Q: The target is the Bacteroidota UPF0311 protein IBL28_02855: MKTRRITSLIAIAIVLLTANTANAQKLESEFLFKLNLTLDPSIDIGKVPIGERIIHPITGGTFEGPKLKGKVRASGADWMVRLDSTTTKLDVRLLLETEDGQLIYNTYSGILYNNPNGTTYWRTTPVFETSSKKYEWLNYLITVGVGNFSNGVSYDVFAIK

The starting design is a 63-residue minibinder: SFEELRAHGVFYMYKAANAIRGGLSPSDDPPDERRAMIDYFRALLEEHPGDKNAQRFLAFLER

Predicted complex (target, then binder):
């Protein structure tokens, strides 16, 4: 009787302590894949009402991660617009082909901000569409991409858990 | 001016990164644009000498 009460009180105290110290959710993420793009020379539209329009046709690339990998098909582009001297908006449409031949439509918007100190803030919001049963879980993810130049125009893509 | 170059800095970074990945030569760029890109990365390195991308892009452009 005393040992059962002590065990129950310890379990209750642990639950109450964790509840009291964890009032807010933490944002969790999981690495999905690294995307590397190959582009054609830009197509420069020039000044338009919302800024300077430049289009980067996509000629290929790769994506590789623990759950999926494959190639980028030569059928997309980035419809980029420079808003001002520091800020560029991205608007991308890609066709991904997995190594086993499944097709995934990937789109994202993003912001590339060139800080005065030489660093960049480069974040994207990828979404995915596929009819593949194997990869249908992609249809229901919220993801964030982190852009970099480690291998051409590259992104590390993370699923928000 | 650097302000004019900086306004195109994102495009210069894209072009340099893409050229390196694609195995392109710096001589494939128009001469005026190549000079502008070099001027941009040199100026960036004067202000931020530790920028590894700017170091890599400038070295590529000056080959």
């Amino acid at each position: 009787m005393k040992t059962r009460r002590i065990t129950s009180l310890i379990a209750i105290a642990i639950v109450l302590l964790t509840a009291n110290t964890a009032n807010a959710q933490k944002l969790e993420s999981e690495f999905l894949f690294k995307l590397n793009l190959t582009l054609d020379p830009s197509i420069d539209i020039g000044k338009v009402p919302i800024g300077e329009r430049i289009i980067h046709p996509i000629t290929g690339g790769t994506f590789e991660g623990p759950k999926l990998k494959g190639k980028v098909r030569a059928s997309g582009a980035d419809w980029m617009v420079r808003l001002d001297s520091t800020t560029t908006k991205l608007d991308v449409r890609l066709l991904l082909e997995t190594e086993d031949g499944q097709l995934i439509y990937n789109t994202y918007s993003g912001i590339l901000y060139n800080n005065p100190n030489g660093t960049t803030y480069w974040r994207t919001t990828p979404v995915f569409e596929t009819s593949s049963k194997k990869y249908e879980w992609l249809n229901y993810l919220i993801t964030v991409g982190v852009g970099n130049f480690s291998n051409g125009v590259s992104y590390d893509v993370f699923a928000i858990k | 001016s650097f302000e004019e170059l900086r306004a195109h800095g994102v495009f210069y970074m894209y072009k340099a990164a893409n050229a390196i990945r694609g195995g392109l030569s710096p001589s494939d760029d128009p001469p005026d644009e190549r000079r502008a890109m070099i001027d941009y990365f040199r100026a960036l390195l004067e202000e931020h000498p530790g920028d590894k991308n700017a170091q890599r892009f400038l070295a590529f452009l000056e080959r």

How does it sit on the target?

A: All structures and effects here are computed by a structure prediction model rather than measured. The binder lays helix 1 across the target's strands, with Y14 among target L39, H56, M80, W122, F149 and V153. Binder M13, A17 and F57 gather around target F149, while binder N18 and R21 hydrogen-bond to the target strand running from L37 to L39.

Q: Does the A17K/N18D design show enhanced affinity over the start?

A: No, predicted affinity is greatly diminished. Binder A17 rests against target F149 and G152, and binder N18 hydrogen-bonds to the backbone of target L39. With both positions charged, the binder cannot be placed reliably. Either replacement could be responsible, and the start remains the running best.

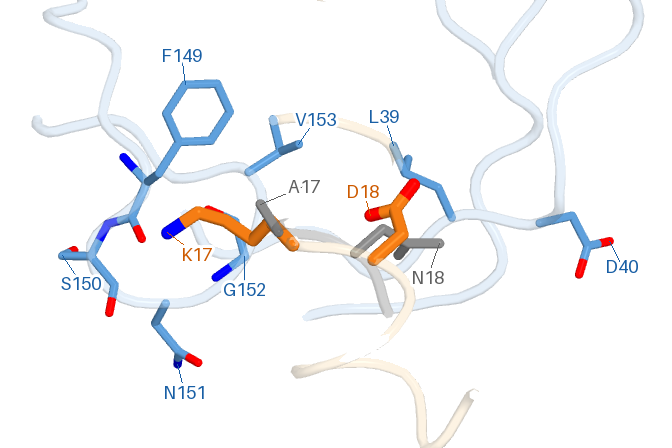
A17K/N18D laid onto the earlier pose, with old side chains gray, new ones orange, and target residues including L39, F149 and G152 blue. The close-ups each come from a single predicted structure, whose polar contacts are dashed; the text counts only contacts that most of the models share.

Q: Rank R56I against the running best: which binds more strongly?

A: The running best is predicted to, by far. Binder R56, on helix 3, hydrogen-bonds to the backbone of target F149. Isoleucine's side chain cannot do that, which may be why no convincing binding arrangement emerges.

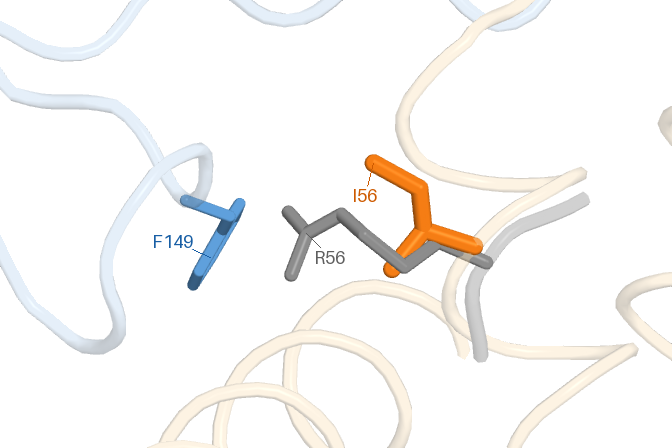
R56I beside target F149.

Q: What does Y40A do to recognition of the target?

A: Predicted recognition suffers badly. Binder Y40 reaches from helix 2 to hydrogen-bond with target N114. Alanine leaves the docking uncertain, plausibly because it lacks both the hydroxyl and the ring that positions it.

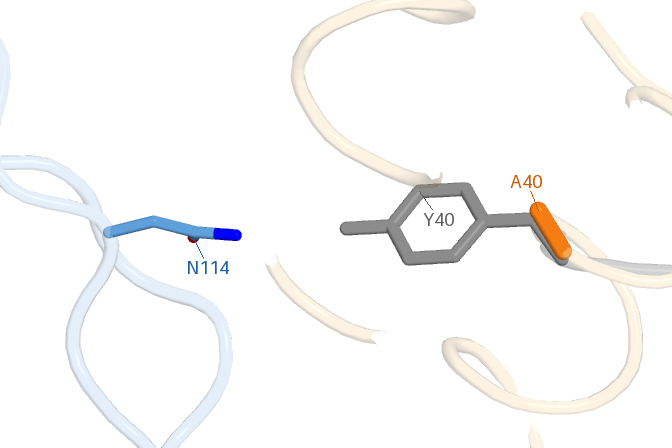
Y40A laid onto the earlier pose, with target N114.

Q: How's binding affected by R6I?

A: Negatively, in the prediction. Binder R6, early in helix 1, touches target P116 and hydrogen-bonds to the backbone of target N114. The isoleucine design has no dependable placement, suggesting that a long polar side chain suits this spot.

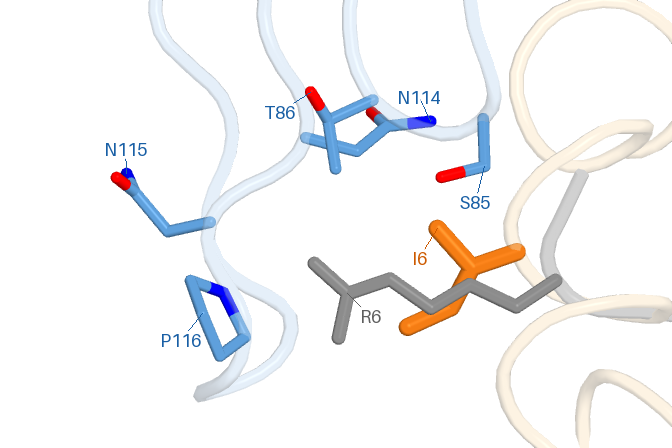
R6I near target N114, N115 and P116.

Q: Is K15H an upgrade over the running best?

A: No, it's predicted to be a sideways move, and it isn't kept. Although binder position 15 lies on helix 1, neither lysine nor histidine there keeps a consistent contact with the target.

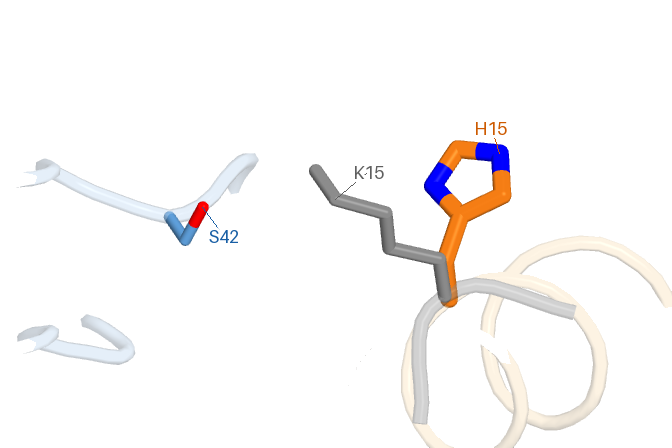
K15H with target S42.

Q: Would V10R/R21H make the binder better?

A: Probably not; it looks far worse in the model, which cannot settle on a complex. Binder V10 lies against target L112, while binder R21 hydrogen-bonds to target T38, N151 and the L37 backbone. Putting charge beside leucine could hurt, as could shortening the side chain at 21, but this design cannot separate the two.

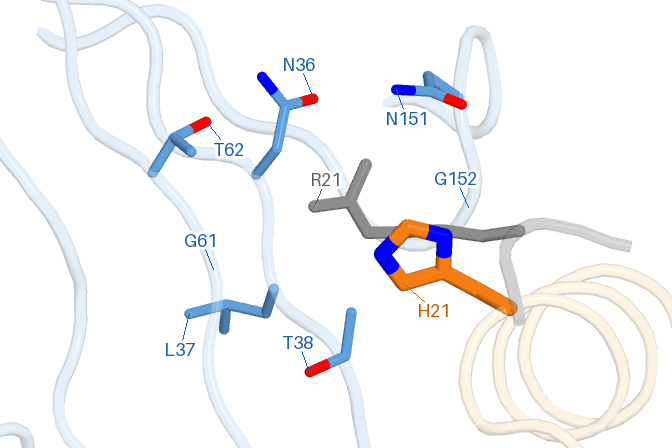
R21H among target L37, T38, N151 and G152.

Q: Does N18W enhance affinity over the running best?

A: No, computed affinity is sharply diminished. Binder N18 both touches target L39 and bonds to its backbone, whereas tryptophan leaves the binding mode unresolved. The large ring probably fits poorly where a compact amide meets the strand.

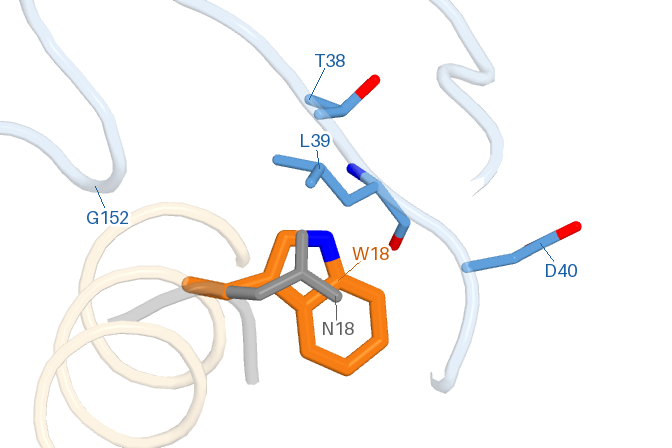
N18W beside target T38, L39 and D40.

Q: Which binds more strongly, A17L or the running best?

A: The running best, by a wide predicted margin. The methyl group of binder A17 tucks against target F149 and G152, and with leucine the binder finds no reliable seat. Glycine allows a close approach, so there may be little room for more.

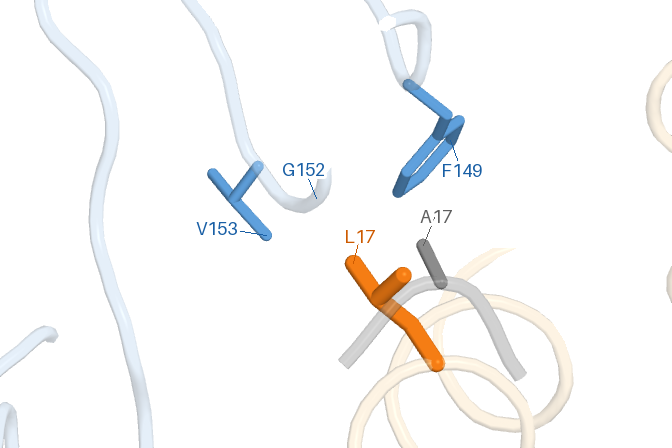
A17L against target F149, G152 and V153.

Q: How does D51R affect recognition?

A: Predicted recognition improves greatly, making this the running best. Binder D51, in a loop, only grazes target G118. Arginine lies against target N117 and T119 and hydrogen-bonds to the N117 backbone, which binder H48 stops doing. Binder L44 also gains contact with target N117, and binder Y14 with target L112. Arginine's reach and hydrogen-bond donors probably suit this target loop better than a short acid does.

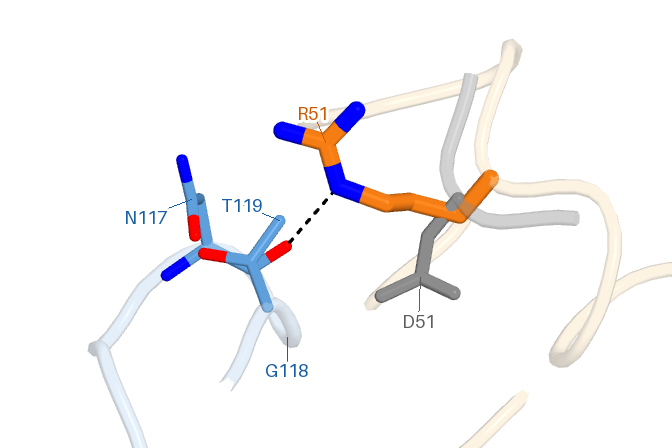
D51R with target N117, G118 and T119.

Q: How's binding affected by Y14W/A17Y?

A: Very negatively, according to the model. Binder Y14 occupies the largely hydrophobic patch around target L39 and W122, with binder A17 close against target G152. Enlarging both leaves no trustworthy complex. Crowding is plausible, though tryptophan's own share is unknown.

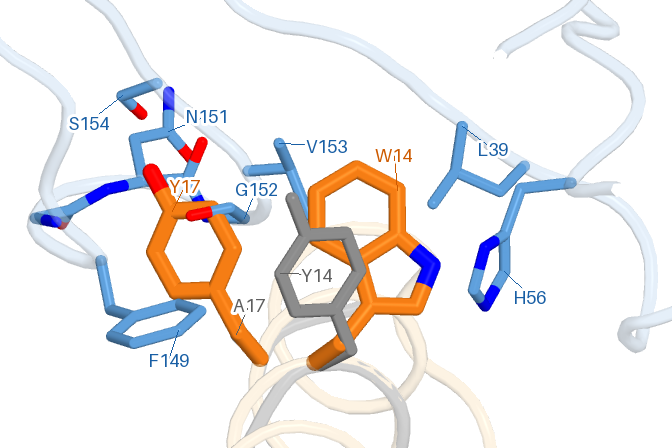
Y14W/A17Y laid onto the earlier pose, near target L39, H56, F149 and G152.

Q: Is R56L an upgrade for binding?

A: No, it's a large predicted downgrade. Binder R56's bond to the target F149 backbone disappears, and leucine makes no lasting contact in return. As with isoleucine, a hydrophobic side chain seems unable to stand in for the donor.

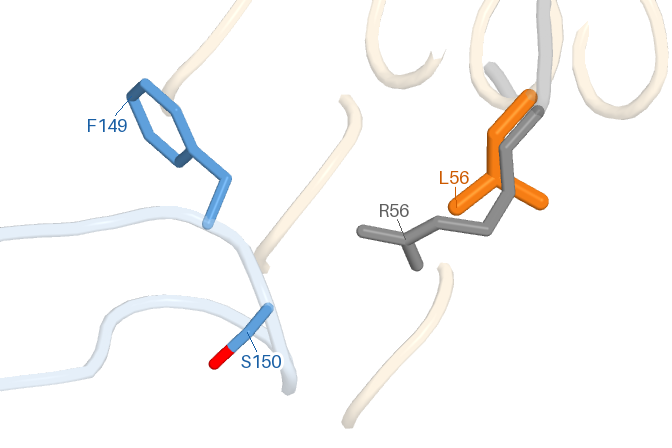
R56L near target F149 and S150.

Q: Would R21Y make the binder better?

A: Probably not; the prediction is much worse. Binder R21 lies along target N36, N151 and G152, hydrogen-bonding to T38 and N151. With tyrosine, the binder's position becomes uncertain. A rigid ring with one hydroxyl likely cannot reproduce arginine's spread of bonds.

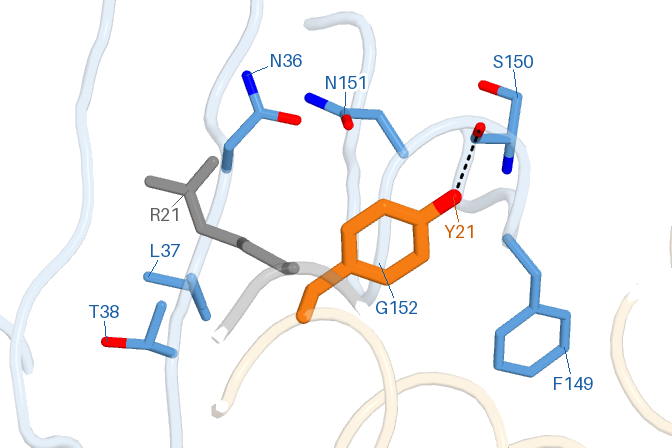
R21Y among target N36, T38, N151 and G152.

Q: Does G22R show enhanced affinity over the running best?

A: Yes, predicted affinity is enhanced, and the replacement is carried forward with D51R. Binder G22 has no regular partner on the target. Arginine reaches target T38, hydrogen-bonds to the L39 backbone and forms a salt bridge with D40, apparently extending helix 1's hold along that strand.

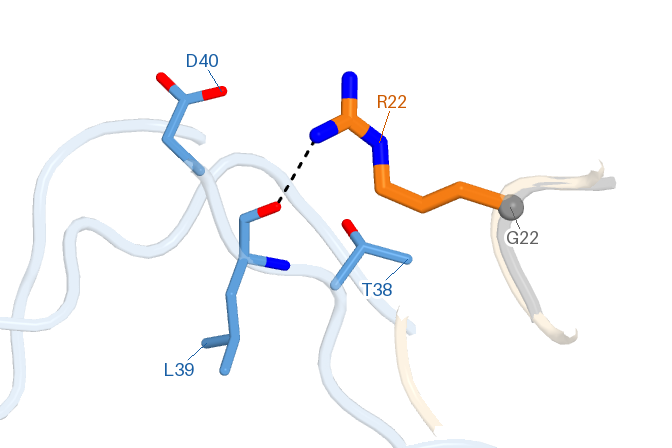
G22R with target T38, L39 and D40.

Q: How does M13K rank against the running best?

A: The running best is expected to bind far more strongly. Binder M13 touches target G118 and F149. Lysine keeps the F149 contact and adds hydrogen bonds to target T120 and the G118 backbone, but binder H8, V10 and R21 lose contact with target R82, N114 and N36, respectively. The new bonds may not repay the cost of partly burying a charge.

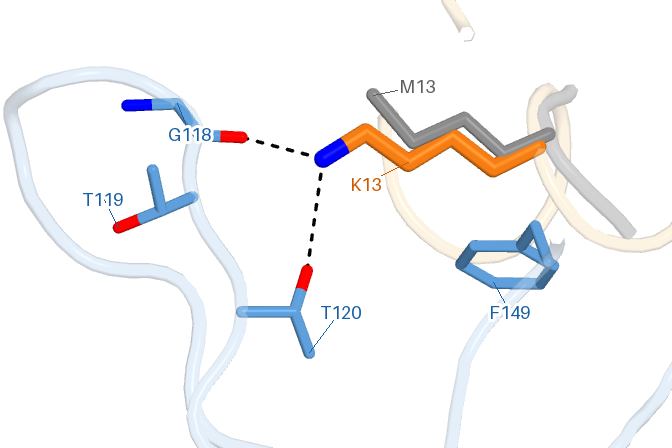
M13K beside target G118, T120 and F149.

Q: What is the effect of A17I on recognition?

A: Modelled recognition suffers heavily. Isoleucine touches target F149 and G152 just as alanine does. Binder R22 loses its bond to the target L39 backbone, while binder R21 gains bonds to the backbone of target L37 and N151. These contacts alone don't explain the drop, but extra bulk nudging the helix would fit the other replacements at 17.

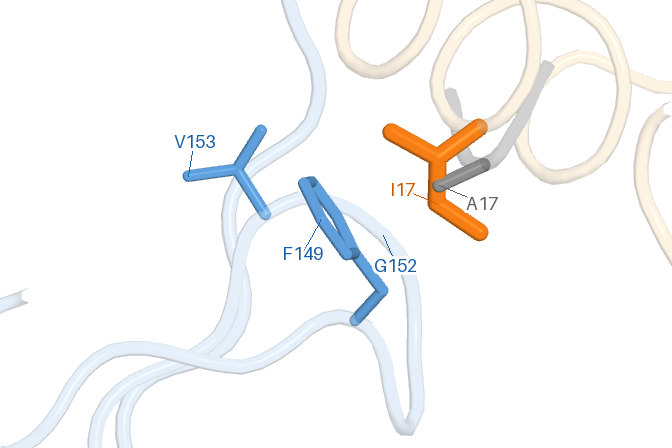
A17I against target F149, G152 and V153.

Q: How's binding affected by F11E/H48F?

A: Positively, in the prediction, and both replacements join the running best. Binder F11 contacts target I54, H56, M80 and R82; glutamate keeps I54 and forms a salt bridge with R82. In the binder's loop, F48 leans on target N117 as histidine does. Hydrogen bonds also return from binder R21 to the target L37 backbone and from binder Y40 to target N114. The charge pairing may help, but neither replacement is tested alone.

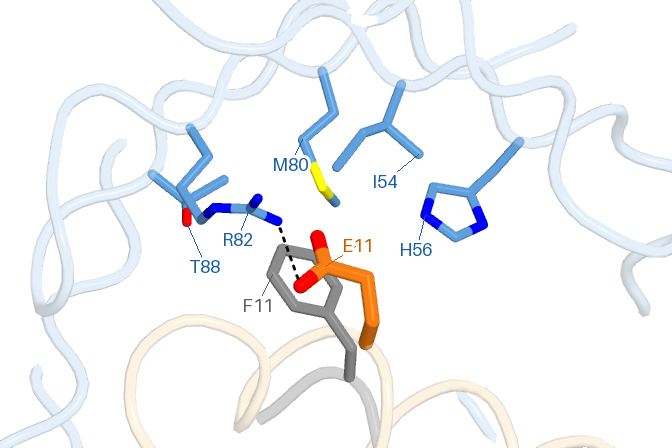
F11E among target I54, H56, M80 and R82.

Q: Is F57L an upgrade over the running best?

A: No, it's a steep downgrade in predicted binding. Binder F57, on helix 3, meets target F149, whereas leucine holds no stable contact. Binder R21 also shifts its hydrogen bonding from target T38 and N151 to N36. The aromatic ring probably supplies reach and surface that leucine lacks.

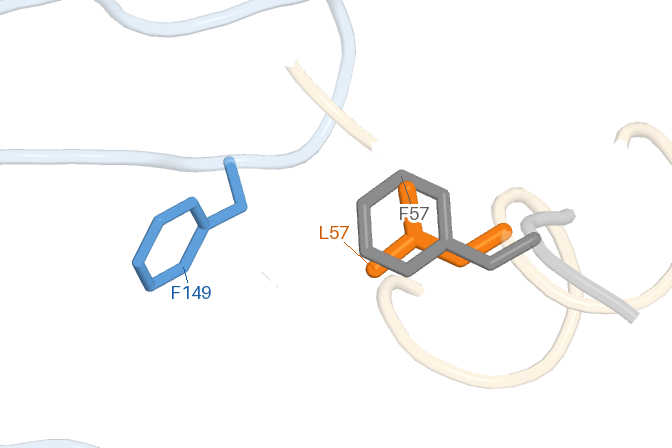
F57L beside target F149.

Q: Would A7R make the binder better?

A: Probably not; predicted binding looks about the same, so alanine stays. Either residue at binder position 7 touches target S85 and bonds to target R82 through its own backbone. Arginine adds a positive charge near R82's, with no evident net effect.

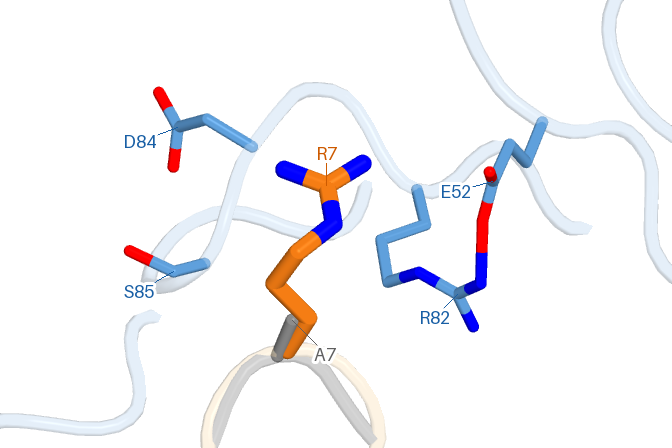
A7R near target R82, D84 and S85.

Q: Which design comes out best overall?

A: The one carrying F11E/G22R/H48F/D51R, which has a confidently modelled interface and is predicted to bind far better than the start: SFEELRAHGVEYMYKAANAIRRGLSPSDDPPDERRAMIDYFRALLEEFPGRKNAQRFLAFLER

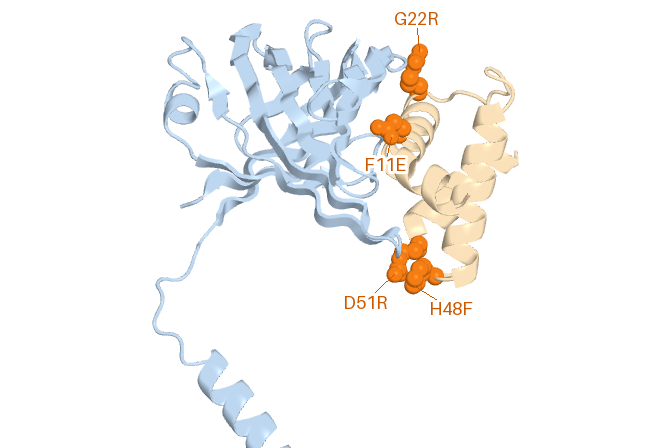
The whole final complex, with the target pale blue, the binder pale orange, and side chains that differ from the start as orange spheres.

Q: What does this target want from a binder?

A: The predictions favor a close-fitting nonpolar centre. Binder Y14 sits in the patch around target L39, M80 and W122, while target F149 is surrounded by uncharged M13, small A17 and aromatic F57.

Around that centre, they favor hydrogen-bond donors, many reaching the target's backbone. Binder N18, R21 and R22 engage the target strand from L37 to L39, binder R51 the target loop at N117, binder R56 target F149, and binder Y40 target N114. Arginine is also preferred to isoleucine at binder position 6. Binder E11, facing target R82, and binder F48 are supported only as a pair, while positions 7 and 15 tolerate the replacements tried.

The predictions argue against extra bulk at binder position 17, tryptophan at 18, lysine at 13, tyrosine at 21, aliphatic side chains at 56, and giving up the aromatic residues at 40 or 57.